Mutating a minibinder against a Streptomyces STAS domain protein

The target is a STAS domain-containing protein from Streptomyces, and the binder is a helical design of 75 residues.

Target sequence: MENPTNAGTDQVLETNEPRFCVVPRTDRGISILRLSGDLDLTTVPLLMEAVNAAVHAEGRQRIVFDCTGLAFCDSSGLNFFLQLHKDADRTDGFVLAHVGTSFQGLLDLTGADQALTVTPDVDAALARLGPETI

Starting binder: SPSIEAKLYKAIEKYLVDYLEKRIDEEFPDNEELRELVREIREKIESKEALTEEEAKDISESLAELREKIEEAAQ

All structures and outcomes here are computed, with nothing measured in an assay.

The starting design sits on the target through helices 1 and 3. On helix 1, binder L8, A11, I12 and Y15 cover a largely nonpolar helical patch formed by target G105, L106, L109 and T110. Binder Y15 also hydrogen-bonds to the backbone of target S102, a residue that binder Y19 touches too. Binder I12 and E13 meet target S75, while binder L16 and L20 rest against the loop carrying target F72 and D74. On helix 3, binder K57 touches target L41, and binder R67 lies against target F72 and forms a salt bridge with target D38.

Every mutation is in the binder. Each variant is made from, and compared with, the best design so far, called the parent.

1. The change is R67→Y + Q75→N, and the predicted verdict is strongly destabilizing for binding. The variant has no reliable pose, so its contacts cannot be read. Tyrosine cannot reproduce the salt bridge from R67 to target D38, whereas binder Q75, at the chain's end, only grazes target T15 in the parent. Position 67 is the likelier cause, but the two mutations are not separated. Neither is kept.

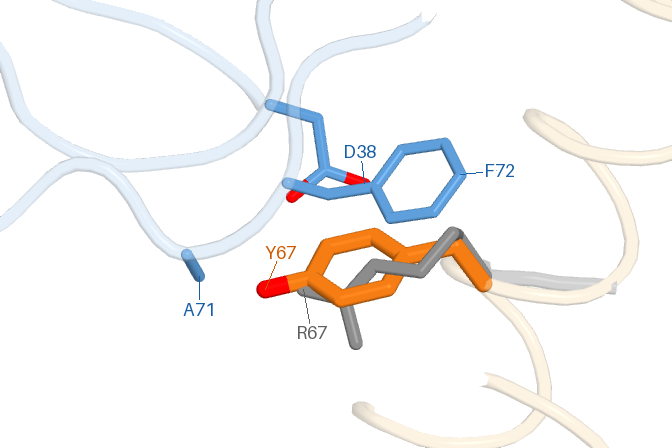
R67→Y near target D38, A71 and F72, with the variant laid onto the parent's pose, the old side chain gray, the new one orange and target residues blue. Here and below, any dashes link polar atoms that lie close in one sampled model; the discussion ignores those that don't recur across predictions.

2. The L16→N variant is predicted to bind much less strongly than the parent. Leucine, on helix 1, rests against target F72 and D74; with asparagine, the binder finds no convincing placement. The side chains are similar in size, which suggests that a polar amide is a poor substitute for hydrocarbon beside the target's aromatic ring. L16 stays.

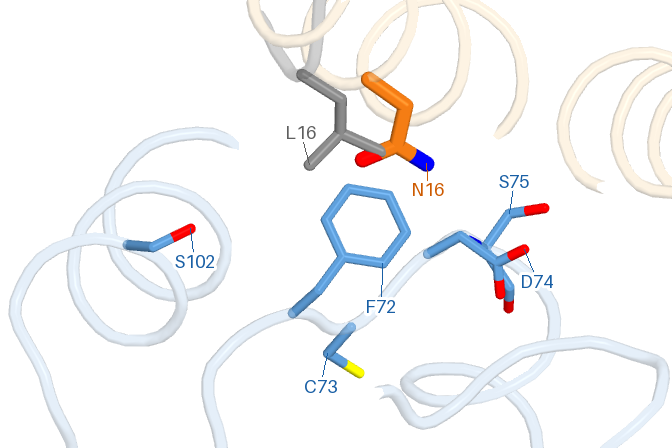
L16→N beside target F72, C73, D74, S75 and S102.

3. The Y15→L variant binds the target far worse, according to the prediction. In the parent, this helix 1 tyrosine spreads over target S102, G105, L106 and L109 and hydrogen-bonds to the S102 backbone. Leucine has neither the flat ring nor the hydroxyl, and the pose becomes uncertain. Hydrophobicity alone appears insufficient here, and Y15 stays.

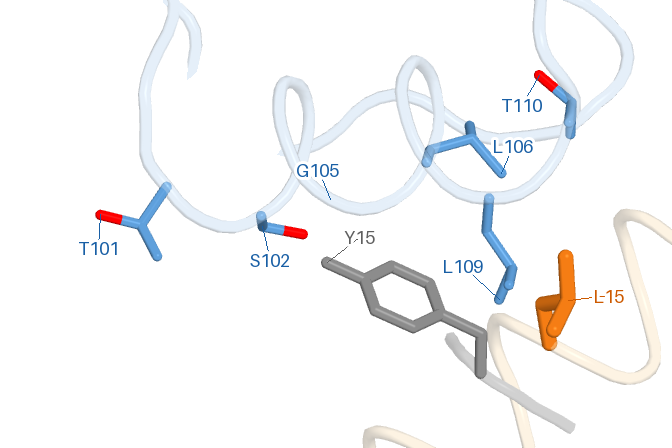
Y15→L among target T101, S102, G105, L106, L109 and T110.

4. The R67→H variant is dropped, with weaker predicted binding. Histidine still touches target F72, but a hydrogen bond to target D38 replaces the salt bridge. Being shorter and mostly uncharged, it probably makes a poorer partner for the carboxylate than arginine's guanidinium group does.

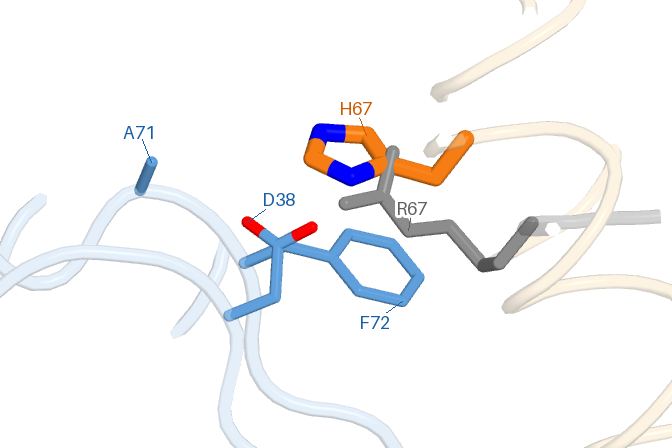
R67→H next to target D38, A71 and F72.

5. For A64→I, the computed verdict is stabilizing for binding. Alanine, on helix 3, only brushes target R19 and D40, while isoleucine makes a firm contact with D40. The larger branched side chain plausibly fills space that the methyl group leaves open, showing how even a charged residue can offer surface to pack against. This variant becomes the parent.

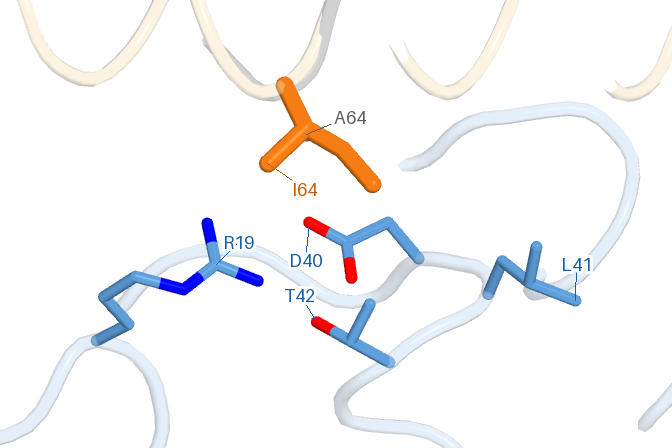
A64→I near target R19, D40, L41 and T42.

6. The S60→N + E68→R variant is expected to bind more strongly than the parent. Both positions are on helix 3. Serine 60 hardly reaches target D74 and S75, whereas the longer asparagine lies against D74 and hydrogen-bonds to S75, a sensible match of amide to polar surface. At binder position 68, glutamate touches target R19, but arginine makes no lasting contact in this model. The new contacts point toward N60, although neither mutation is tested alone. Both are carried forward.

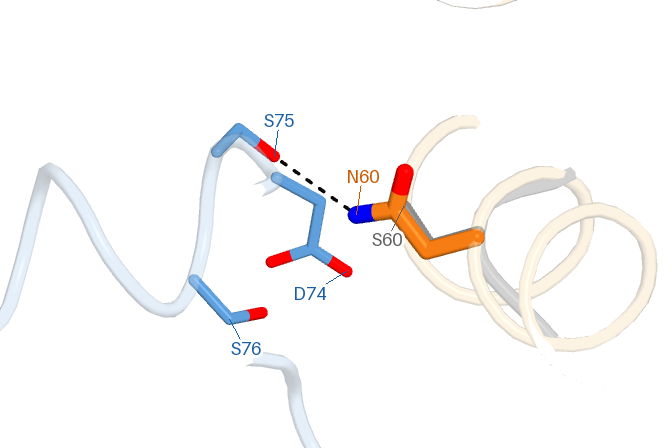
S60→N beside target D74, S75 and S76.

7. The Y15→W variant binds the target far worse in the prediction. Tryptophan keeps the hydrogen bond to the backbone of target S102 and still covers target G105, L106 and L109, so the contacts do not explain the loss. The larger ring system, with its differently placed donor, may simply fit less well. The parent is unchanged.

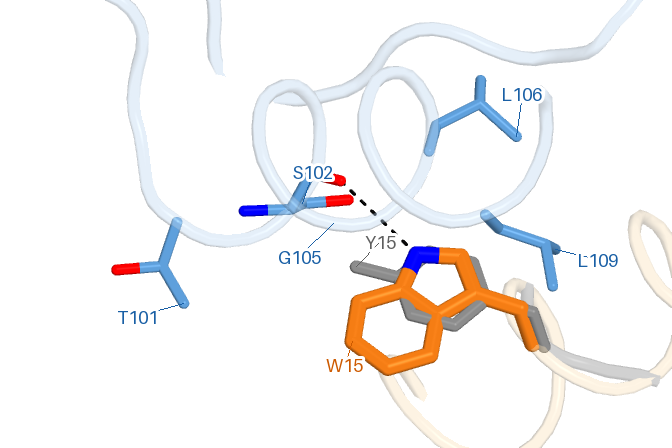
Y15→W among target T101, S102, G105, L106 and L109.

8. The L16→A variant is discarded, as its predicted binding is much weaker. Alanine removes most of the side chain that meets target F72 and D74, and no dependable pose remains. Together with the asparagine result, this suggests that the position needs both bulk and nonpolar character.

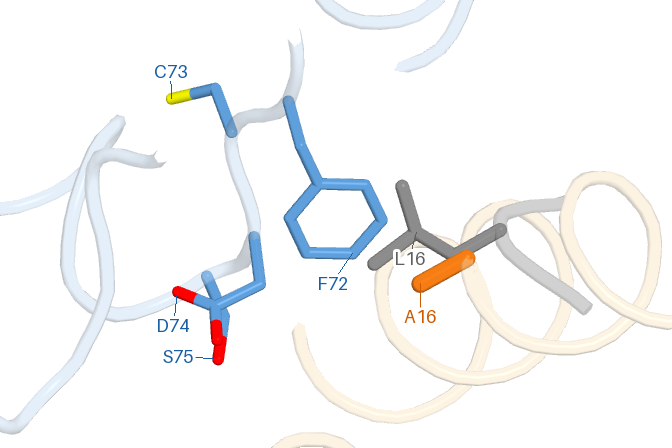
L16→A beside target F72, C73, D74 and S75.

9. The change is Y15→Q, and it is predicted to be strongly destabilizing for binding. Glutamine can donate a hydrogen bond, but it offers no ring to lay over target G105, L106 and L109, and the binder's placement becomes unreliable. With aliphatic, larger aromatic and polar replacements all faring badly, the site seems to favor tyrosine's particular combination of shape and hydroxyl. Y15 is retained.

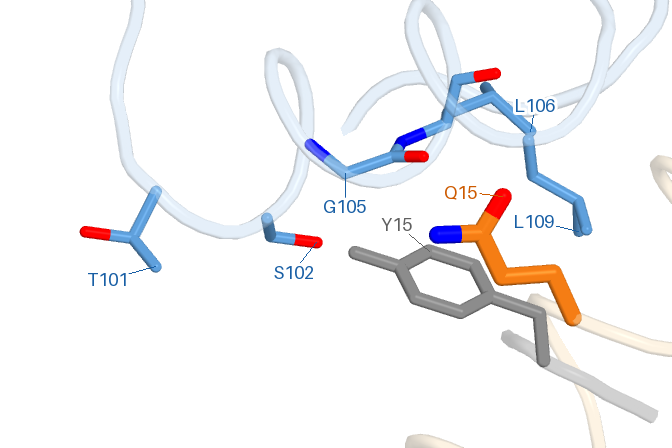
Y15→Q among target T101, S102, G105, L106 and L109.

10. The S3→L variant is modelled as binding more strongly than the parent. Serine, in the binder's N-terminal loop, has no consistent contact with the target. Leucine settles against target L82 and K86, and its neighbor, binder I4, now meets target S75, L78 and N79. A nonpolar side chain suits the target's leucine and the hydrocarbon stem of its lysine, and it may help draw the loop onto this helix. The variant becomes the parent.

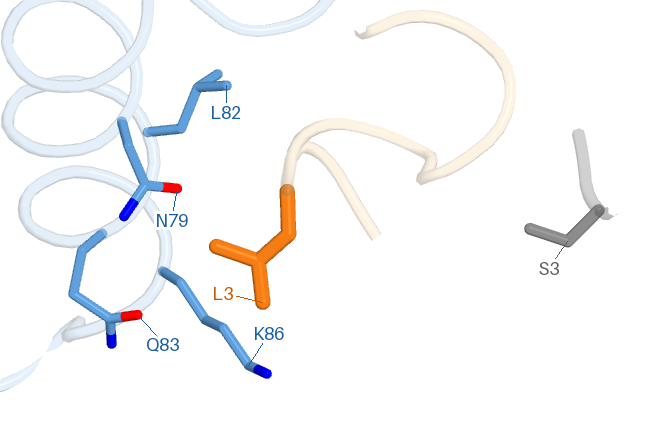
S3→L near target N79, L82, Q83 and K86, with the old binder laid onto the new pose.

11. The P2→S variant probably binds about equally, going by the prediction. Proline, in the same loop, makes no regular target contact, and serine only skims target N79. Binder R67 also gains packing against target D38, its existing salt-bridge partner. These small differences bring no evident benefit, and P2 stays.

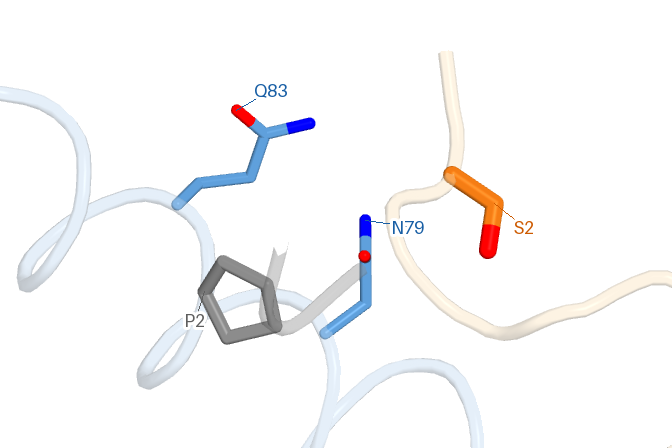
P2→S near target N79 and Q83, with the old binder laid onto the new pose.

12. The L16→N variant, made now from the current parent, is dropped for weaker predicted binding. Asparagine still touches target F72 but loses target D74, and a new contact between binder I12 and target S75 does not compensate. The penalty is milder than in variant 2 and a pose survives, perhaps because the mutations adopted since then give support elsewhere. Leucine remains the preferred residue.

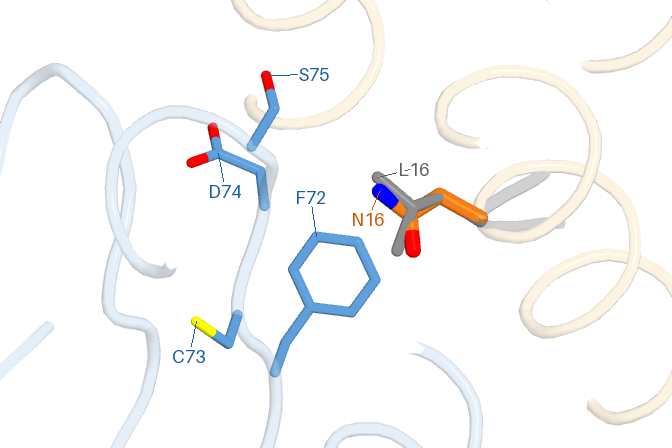
L16→N in the current parent, beside target F72, C73, D74 and S75.

13. For L16→N + R67→K, the predicted verdict is destabilizing for binding. Binder N16 again holds target F72 and loses D74. Binder K67 touches target D38 and F72 and forms salt bridges with D38 and D40, but it also brings its positive charge close to target R19, while binder R68 loses the similar approach it makes to R19 in the parent. Elsewhere, binder Y9 hydrogen-bonds to target N79, and binder I12 and E13 engage target S75, by packing and a hydrogen bond respectively. Added polar contacts evidently do not guarantee a better design. Since L16→N is already unfavorable alone, this pair does not reveal lysine's share. Neither mutation is kept.

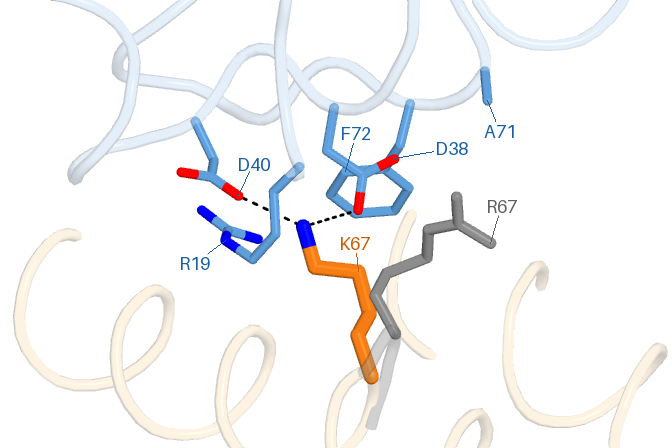
R67→K among target R19, D38, D40, A71 and F72.

14. The K22→G variant is predicted to bind about as strongly as the parent. Neither residue at this helix 1 position has a sustained contact with the target. Glycine generally makes helices less stable, but no such cost shows in the binding prediction. K22 stays.

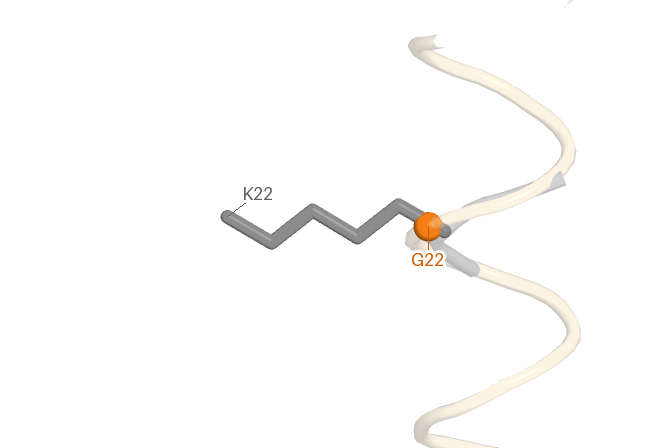
K22→G, with no target residue close enough to be drawn.

15. The R67→K variant is computed to bind the target worse. Lysine preserves the salt bridge to target D38 and touches both D38 and F72. Binder I4 even gains a backbone hydrogen bond to target N79, and binder K57 touches target L41, so the contacts alone do not account for the decline. Taken with histidine, the result suggests a preference for the guanidinium group itself, whose flat shape can lie against an aromatic ring while pairing with a carboxylate. R67 is retained.

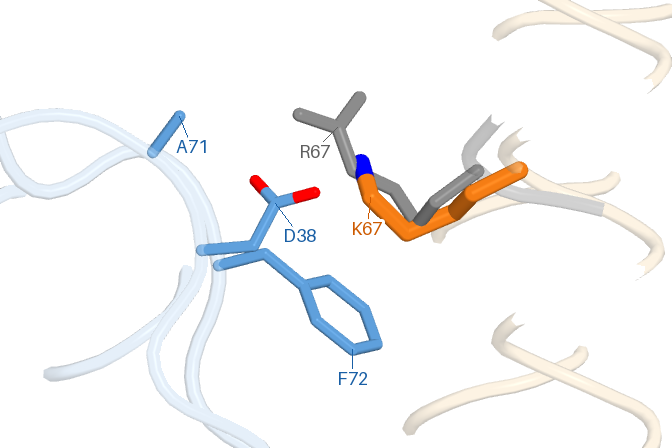
R67→K next to target D38, A71 and F72.

16. The L3→H variant brings no predicted gain or loss. Histidine only grazes target L82 and gives up leucine's contact with target K86, while binder I12 picks up target L109. The gain in variant 10 may therefore depend less on leucine's own contacts than on how the loop, including binder I4, sits once serine is replaced. L3 stays.

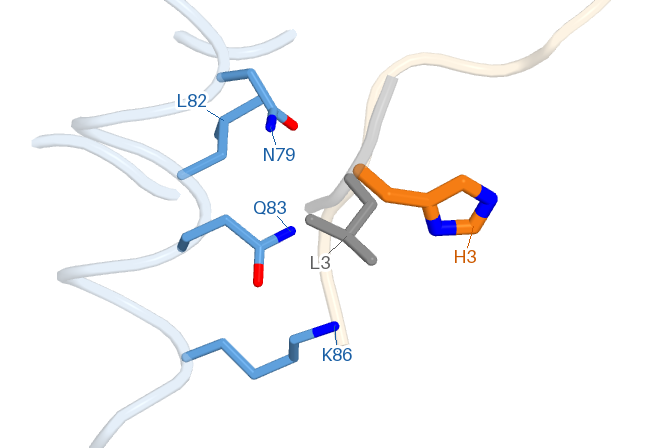
L3→H near target N79, L82, Q83 and K86.

17. The change is P2→F, and the computed verdict is neutral for binding. Unlike proline, phenylalanine reaches the target, lying against S75, S76 and N79. Those residues are polar, and covering them with a nonpolar ring from a loop near the chain's end may yield little. The mutation is not kept.

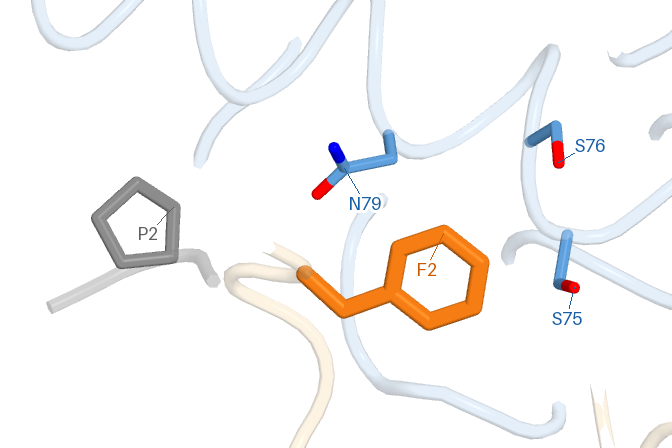
P2→F against target S75, S76 and N79, with the old binder laid onto the new pose.

18. The V38→L + K57→E variant is expected to bind about as strongly as the parent. Binder position 38, on helix 2, has no stable target contact with either side chain. Nor does position 57, on helix 3, since the starting contact between K57 and target L41 does not persist in this parent. Binder I4 loses its packing against target N79, without evident cost. The pair, charge reversal included, is tolerated but not adopted.

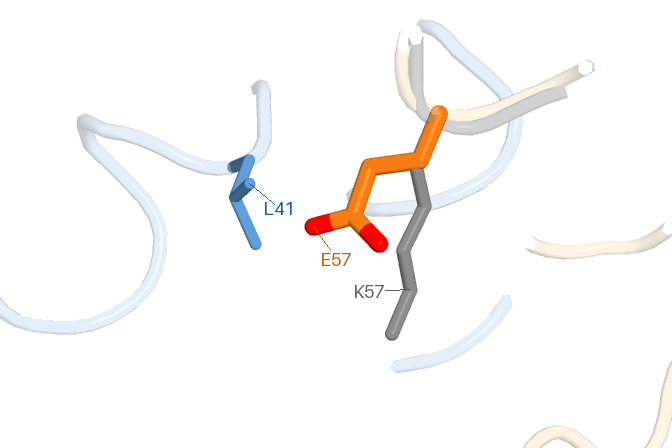
K57→E near target L41.

19. The S1→F variant binds about equally, by the prediction. The N-terminal serine just brushes target K86, and phenylalanine finds no lasting partner. A large hydrophobic side chain seems to add nothing where it has no surface to settle on, and S1 stays.

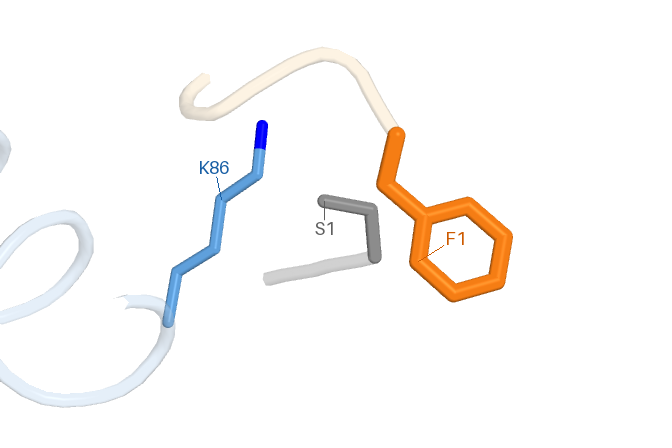
S1→F near target K86.

The best design overall is variant 10, which carries S3→L + S60→N + A64→I + E68→R. It is predicted to bind far better than the starting design, and its interface is modelled with confidence.

Final binder: SPLIEAKLYKAIEKYLVDYLEKRIDEEFPDNEELRELVREIREKIESKEALTEEEAKDINESLIELRRKIEEAAQ

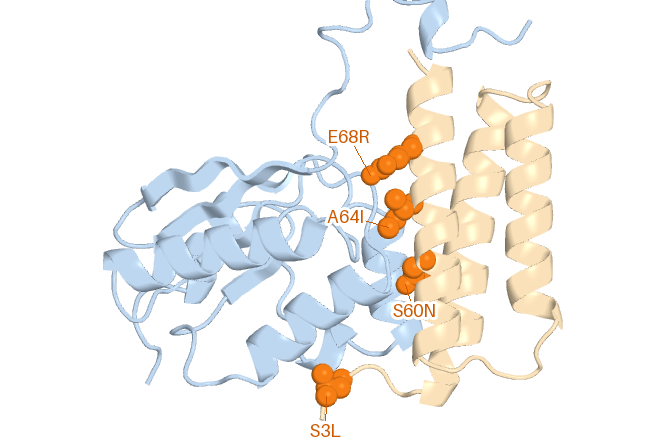
The final complex, with the target pale blue, the binder pale orange and the side chains that differ from the start shown as orange spheres.

On helix 1, the predictions favor tyrosine at binder position 15, covering target G105, L106 and L109 and hydrogen-bonding to the S102 backbone, and a bulky nonpolar leucine at position 16, against target F72 and D74. Binder L8, A11, I12 and L20 extend this nonpolar face, with Y9 on target S75 and Y19 on target S102, though none of these is tested by mutation.

On helix 3, they favor arginine at position 67 for target D38 and F72, and a larger nonpolar residue, isoleucine, at position 64 against target D40. Asparagine at position 60 suits target D74 and S75, but its predicted benefit is known only in combination with binder R68. That arginine ends up against the like-charged target R19, so it should not be assumed to help.

In the N-terminal loop, the predictions favor leucine over serine at position 3, near target L82 and K86, with binder I4 lying on target S75, L78 and N79. Histidine at position 3 does about as well.

They argue against replacing binder Y15 with leucine, glutamine or tryptophan, making L16 small or polar, and exchanging R67 for histidine or even lysine. The mutations tried at binder positions 1, 2, 22, 38 and 57 offer no predicted gain. This target appears to reward a close match of shape and chemistry at its key sites more than extra contact for its own sake.